Substitutions in an antibody Fv against a Nitrosopumilus DUF3426 protein

The target was a DUF3426 domain-containing protein from Nitrosopumilus sp.

Target sequence: MISASILPAAYAVESLDRLQVTSPRLADFRGNTVSENVIVNQLVVITANITNNQDISQDFVYIVQIKDSQNIIQYLNFFKAEVTPTKTFSPGVSWTPNISGKFVVEIYVWESFENPEPLSEFLTLNMTAS

Starting Fv, with heavy (HC) and light (LC) chains each numbered sequentially: VH: EVKLEESGGGLVQPGGSMKLSCAASGFNLEMFQDDWVRQSPEKGLEWVAEIMNPDAEVAIHYAESVKGRFTVSRDDSKSSVYLQMNSLRAEDTGIYYCSGFNFDYWGQGTLVTVSA VL: QVVLTQSPGIMSASPGEKVTITCSASSSVFAIYWFQQKPGTSPKLWIYSIPFQKSGVPARFRGSGSGTSYSLTISRMEAEDAATYYCQQRLGKKLTFGGGTKLEIK

Here is the predicted structure of the unmutated complex.
């Protein structure tokens, strides 16, 4: 009976061209990619590559939401940063799963919480914790 | 094992300078936001400065109370972050923590005492 | 900057009591994080991005709230819960903490 996502629904199309978000993945503390099979009570990093295709710097919020097989949110966290023109930055947020199961990881990149314009299409990953 | 360890604290007179170090091990500083946070009995926890992404002209933000006097820096080859503190005042006294991985990890803290 | 005001500053609770600690923001924030700190130790991230507990945090802890009004609730106080609790907001470029709430066991 928990309220749905706190994320807004609608997005402006033109803002989706500002950043390119690629290579969504699970990683260890050093940034090395790990499999989607993770261990309960062991921290995993959720990361992606964010490239600024603009001639100006871009503030962004990297948001990770994780839902279980019943579509119930188990995790929501974010990382705020700025990426300068033409640079690629790979932000990471961490989750230590406290229950076993199958999960869907959703990655959103918005301009800010005050102006929640999406700067790319959101991405998903699968994760199984056991 | 992820570990943060602060060093460089001690006694300093008002108007003096001090440089704190935070050594990080077990994780990639380049992927994570790191912050300096201080603590005193009077003010509790007080955010001091953030250290953002090192790969770009990353804006470094400071608390208004320290802006112009404190400078953060990082050396990714040494997995270390630094806090240069100048023009120190009595109100800067406290335990200084480095915190990493979006505040998931904290060092043990280093005590800075600013007293005549 | 966003000012966070915690209430009460100090409180005591007997084992089994429900405890509620509040955190009021001077302007609307998106989320509040909570930290637990015991004497002689560093703060620990306890609740992130309401209502999500860190792994290892007892289920009796819950965060709630929206807008400018947030709270941390312990459904049944235990002796190990005695600590100082801080709220934190991360909206904008300058982060702030609340003043802290010292929770003591009776």
């Amino acid at each position: 009976m928990i309220s749905a996502s706190i994320l807004p629904a609608a997005y402006a199309v033109e803002s989706l061209d500002r950043l390119q978000v690629t290579s969504p993945r699970l990683a260890d503390f050093r940034g090395n990619t790990v499999s989607e099979n993770v261990i309960v009570n062991q921290l995993v990093v959720i990361t992606a590559n964010i490239t600024n295709n603009q001639d100006i710097s871009q503030d962004f919020v990297y948001i990770v939401q994780i839902k279980d097989s019943q579509n119930i949110i188990q995790y929501l966290n974010f990382f705020k940063a700025e990426v300068t023109p033409t640079k690629t930055f790979s932000p990471g947020v961490s989750w230590t799963p406290n229950i076993s199961g199958k999960f869907v990881v959703e990655i959103y990149v918005w301009e800010s919480f005050e102006n929640p314009e999406p700067l790319s299409e959101f991405l998903t990953l699968n994760m199984t914790a056991s | 094992e992820v570990k943060l360890e602060e060093s460089g604290g001690g006694l300093v007179q008002p108007g003096g300078s001090m440089k704190l170090s935070c050594a990080a091990s077990g994780f990639n500083l380049e992927m994570f936001q790191d912050d300096w946070v201080r603590q005193s009995p009077e003010k509790g926890l007080e955010w001091v400065a953030e250290i953002m992404n090192p790969d770009a002209e990353v804006a470094i933000h400071y608390a208004e109370s320290v802006k112009g006097r404190f400078t953060v820096s990082r050396d990714d080859s040494k997995s270390s972050v630094y806090l240069q503190m100048n023009s120190l005042r009595a109100e800067d006294t406290g335990i200084y923590y480095c915190s990493g991985f979006n505040f998931d990890y904290w060092g043990q803290g280093t005590l800075v005492t600013v007293s005549a | 900057q966003v000012v966070l005001t915690q209430s009460p500053g100090i409180m005591s609770a007997s084992p089994g009591e429900k405890v509620t600690i509040t955190c009021s923001a001077s302007s609307s924030v998106f989320a509040i994080y909570w930290f637990q700190q015991k004497p002689g130790t560093s703060p620990k991230l306890w609740i992130y991005s309401i209502p999500f507990q860190k792994s290892g945090v007892p289920a009796r802890f819950r965060g709630s709230g929206s807008g400018t009004s947030y709270s941390l609730t312990i459904s049944r106080m235990e002796a190990e819960d005695a600590a100082t609790y801080y709220c934190q907001q991360r909206l904008g470029k300058k982060l702030t903490f609340g003043g802290g709430t010292k929770l003591e066991i009776k």

All structures and binding outcomes here were computed predictions, and none was measured experimentally.

Candidate 1 combined HC F32->Y in CDR-H1 with LC F30->V in CDR-L1, where the phenylalanines lay against target V45 and F113, respectively. It ranked level with the starting design, which remained the incumbent. Both contacts survived and the tyrosine also reached target G92, suggesting some tolerance in side-chain size.

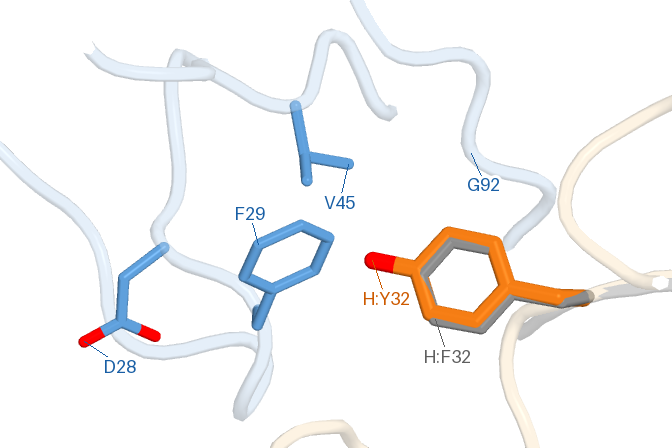
HC F32->Y near target F29, V45 and G92, with the old side chain gray, the new one orange and target residues blue. These views use one predicted model apiece and draw its polar contacts as dashes; the text counts only contacts that most of the models share.

Candidate 2 carried HC Q33->V in CDR-H1 and HC A56->Y in CDR-H2. The glutamine had grazed target F79, and the alanine had no stable partner. The pair ranked lower. Its pose was too uncertain to interpret.

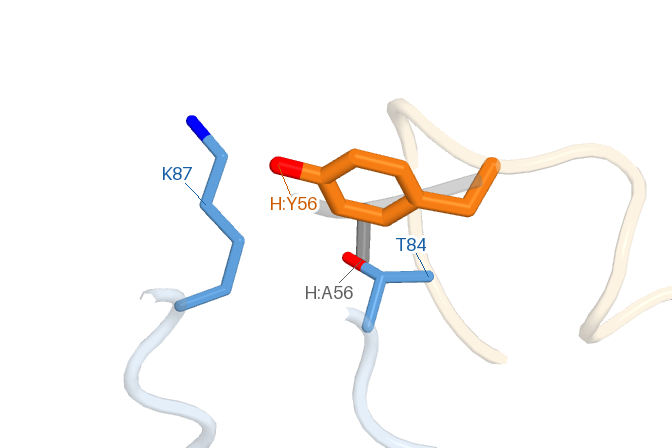
HC A56->Y near target T84 and K87.

Candidate 3 made one substitution, HC E57->S, at a CDR-H2 residue resting on target T84. It ranked far higher and became the incumbent. The serine only brushed target E82 and T84, while HC N28 gained a hydrogen bond to the target R30 backbone. Removing a negative charge near E82 may have relieved repulsion.

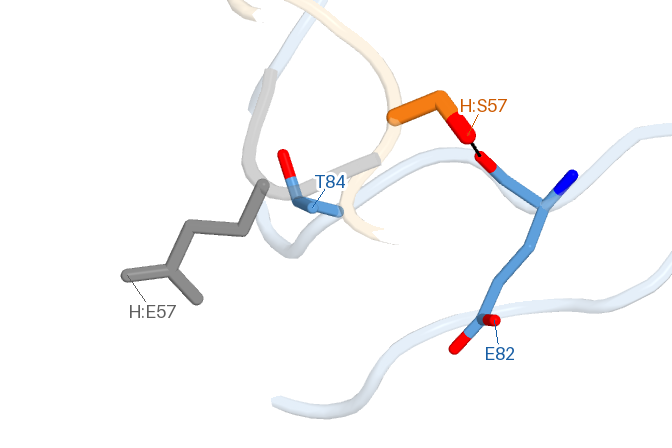
HC E57->S near target E82 and T84, with the old binder laid onto the new pose.

Candidate 4 introduced HC D104->Q in CDR-H3, replacing an aspartate hydrogen-bonded to target S94. The incumbent stayed, as this design ranked lower. The bond disappeared, perhaps because the longer, neutral glutamine fitted that hydroxyl less well.

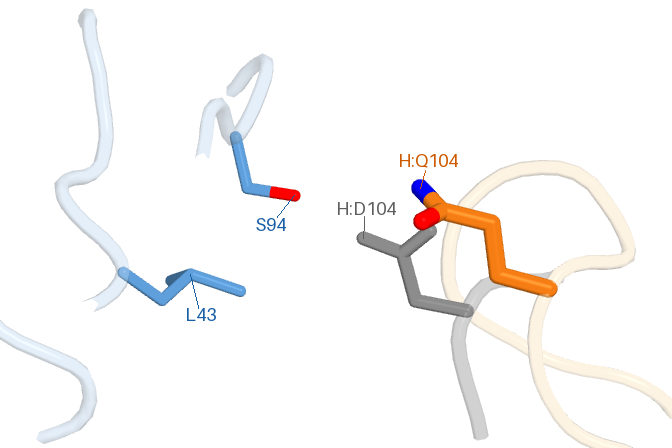
HC D104->Q near target L43 and S94.

Candidate 5 paired LC F52->L in CDR-L2 with LC G92->A in CDR-L3. The phenylalanine had covered target I73 through L76, while the glycine skimmed target K80. Together they ranked far lower. The alanine's backbone bonded to K80, but leucine reached only Q74 and Y75, so reduced coverage of this strand plausibly contributed.

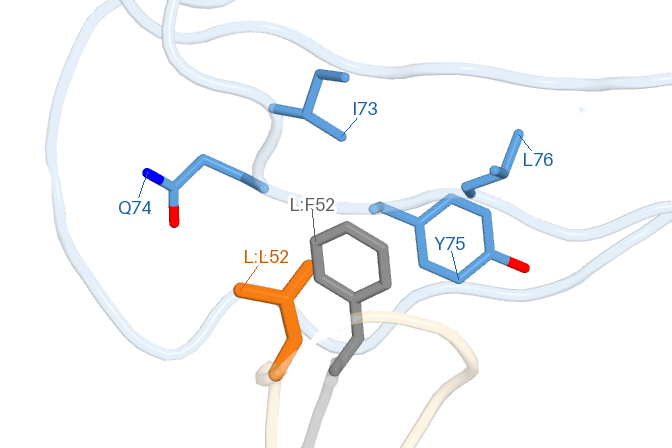
LC F52->L beside target I73, Q74, Y75 and L76.

Candidate 6 tested LC G92->Y alone, at the same glycine near target K80. It ranked lower. The ring made only glancing contact with target K80 and E114, and LC Y48 lost its packing against target N77. The added bulk apparently bought little in this setting.

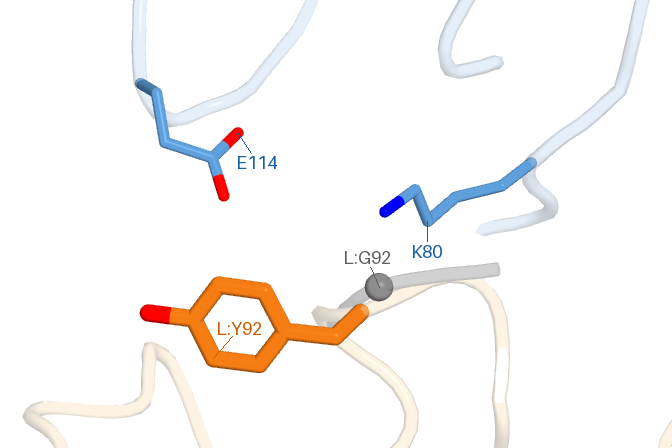
LC G92->Y near target K80 and E114.

Candidate 7 combined HC V58->S (CDR-H2), LC A31->F (CDR-L1), LC Q53->L (CDR-L2) and LC L91->Y (CDR-L3). On the target, the valine had brushed E82 and T84, the alanine had brushed F78, and the glutamine had no regular contact. The leucine had packed against F113 and E114, with a backbone bond to K80. This set ranked higher and became the incumbent. LC F31 now lay against target L76, F78 and F113, while HC S58 and LC Y91 hydrogen-bonded to target E82 and E114, respectively. LC L53 stayed clear. An aromatic ring on a hydrophobic patch and hydroxyls beside acids could each have helped, but none was isolated.

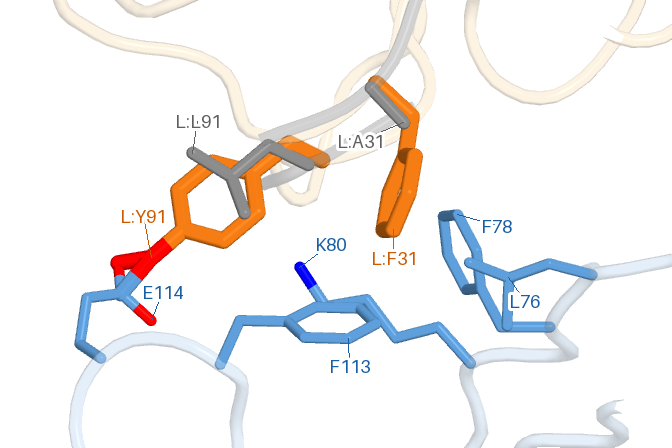
LC L91->Y and LC A31->F among target L76, F78, K80, F113 and E114.

Candidate 8 joined HC M52->F in CDR-H2 to LC R90->L in CDR-L3. The methionine had touched target A81 and F89, and the arginine target F78. Ranking higher, it took over as incumbent. HC F52 extended its packing to target F79 and K80. LC L90 kept F78 and added a backbone bond to K80, although LC Y91 lost both hydrogen bonds. Broader nonpolar packing and one less positive charge near K80 were both plausible explanations.

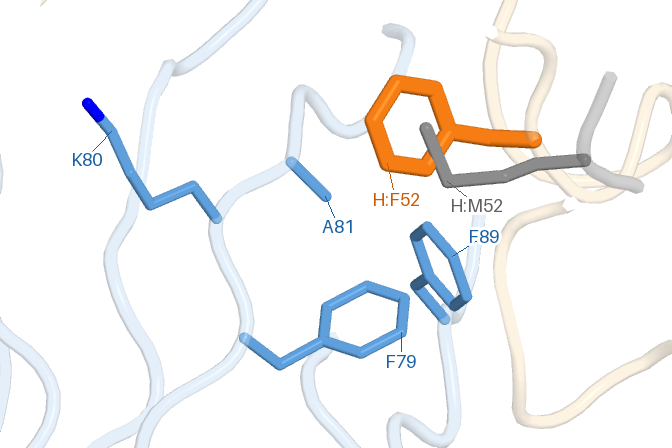
HC M52->F against target F79, K80, A81 and F89.

Candidate 9 carried HC F101->Y and HC Y105->R in CDR-H3, plus LC F52->Y and LC L90->Y. Both HC rings had leaned on target F29, LC F52 on target I73 through L76, and LC L90 on target F78. The result ranked far lower. HC Y101 held F29, but the arginine scarcely reached it. LC Y52 retained only I73, and LC Y90 packed on F78 and K80 without the backbone bond. Thinner packing at separate patches probably added up.

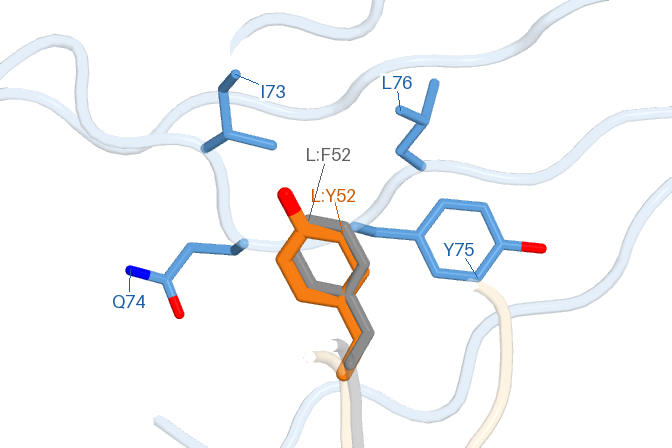
LC F52->Y beside target I73, Q74, Y75 and L76.

Candidate 10 paired framework LC Y48->E with LC G92->Y. The tyrosine had rested on target Y75 and N77, and the glycine's backbone had bonded to target K80 and E114. The ranking was essentially unchanged, and the incumbent stayed. LC E48 hydrogen-bonded to Y75 and N77, and LC Y92 to E114, while LC K93 lost a salt bridge with target D59. Polar gains and losses may have balanced.

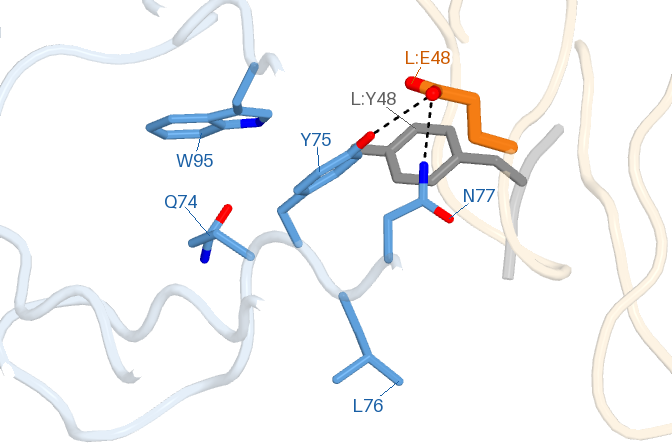
LC Y48->E near target Y75, L76 and N77.

Candidate 11 placed HC G26->F in CDR-H1, where glycine had grazed target F29 and R30. It ranked lower. The ring added no firm contact, and HC N28 lost its bond to the R30 backbone, suggesting that the loop was better shaped with glycine.

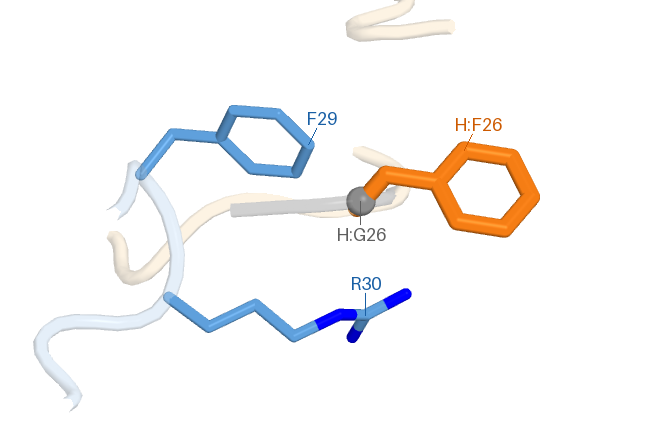
HC G26->F near target F29 and R30.

Candidate 12 combined HC F27->Y (CDR-H1), HC Y105->R, LC Y48->L and LC Y91->F. Both HC residues had touched target F29, LC Y48 target Y75 and N77, and LC Y91 target E114. These substitutions ranked lower. Three kept their partners, but the arginine again hardly met F29. HC F52 also lost target K80 and F89, leaving the cause unclear.

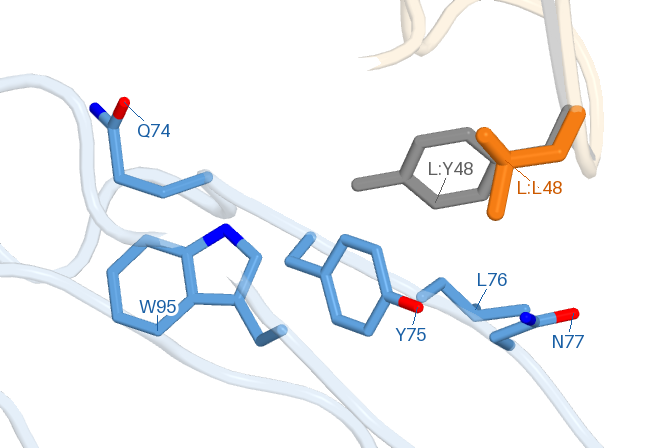
LC Y48->L near target Y75, L76 and N77.

Candidate 13 replaced four aromatics through HC F32->L, LC Y33->I (CDR-L1), LC Y48->E and LC F52->L. In order, they had contacted target V45 and G92, N77 and F78, Y75 and N77, and I73 through L76. It ranked far lower. HC L32 left its partners, LC I33 lost stable contact, LC E48 made no hydrogen bonds, and LC L52 lost Q74. Removing so many rings together likely left the strands poorly covered.

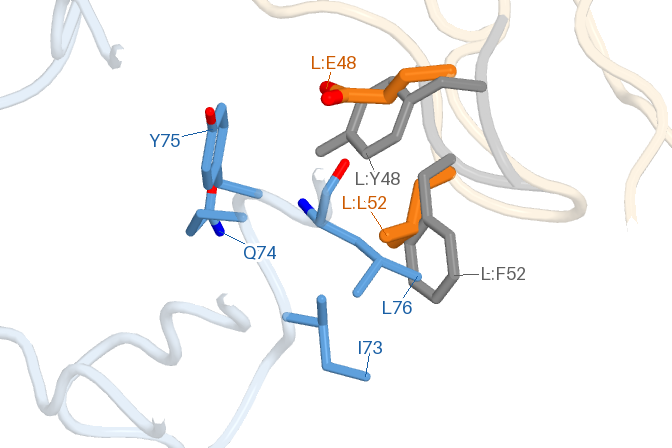
LC F52->L and LC Y48->E beside target I73 through L76, with the old binder laid onto the new pose.

Candidate 14 carried HC A56->T, HC S57->V, LC S55->N (CDR-L2) and LC L90->I. The HC pair had bonded to the backbone of target T84 and E82 and packed on F89. LC S55 had touched target T96, and LC L90 target F78 and K80. The combination ranked lower. The asparagine gained bonds to target N41 and T96, but the other three lost their hydrogen bonds. All three became beta-branched, which may have hindered close backbone approach.

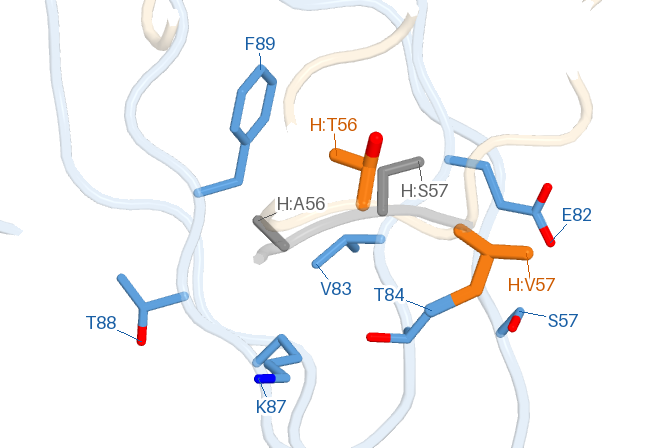
HC A56->T and HC S57->V near target E82, T84 and F89.

Candidate 8 was the best overall, ranking far higher than the start with a confidently predicted interface. It retained HC E57->S, V58->S and M52->F, and LC A31->F, Q53->L, L91->Y and R90->L.

Final sequence: VH: EVKLEESGGGLVQPGGSMKLSCAASGFNLEMFQDDWVRQSPEKGLEWVAEIFNPDASSAIHYAESVKGRFTVSRDDSKSSVYLQMNSLRAEDTGIYYCSGFNFDYWGQGTLVTVSA VL: QVVLTQSPGIMSASPGEKVTITCSASSSVFFIYWFQQKPGTSPKLWIYSIPFLKSGVPARFRGSGSGTSYSLTISRMEAEDAATYYCQQLYGKKLTFGGGTKLEIK

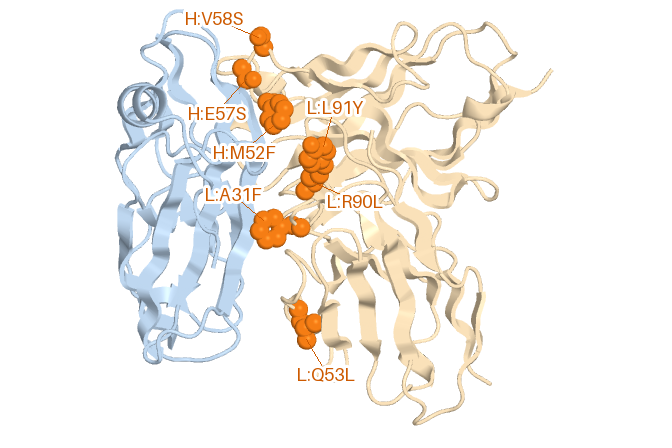
The final complex, with the target pale blue, the binder pale orange and the changed side chains as orange spheres.

The predictions favored aromatic coverage of this target's exposed strands and loops. That meant HC F52 on target F79 through A81 and F89, LC F31 on target L76, F78 and F113, and HC F27, F101 and Y105 around target F29. LC F52 on target I73 through L76 also appeared important: every candidate replacing it ranked far lower, though always with other substitutions. Nonpolar LC L90 suited target F78.

Polar contacts were modelled best with small residues at HC 56 to 58 near target E82 and T84, with LC Y33 and S49 bonding to target N77, and with HC N28 and M31 pairing with the backbone of target F29 and G92. The clearest single preference was serine over glutamate at HC 57. The predictions argued against glutamine at HC 104, a bulky ring at HC 26 and, less directly, arginine at HC 105, beta-branching at HC 56 and 57, or removing several interface aromatics at once.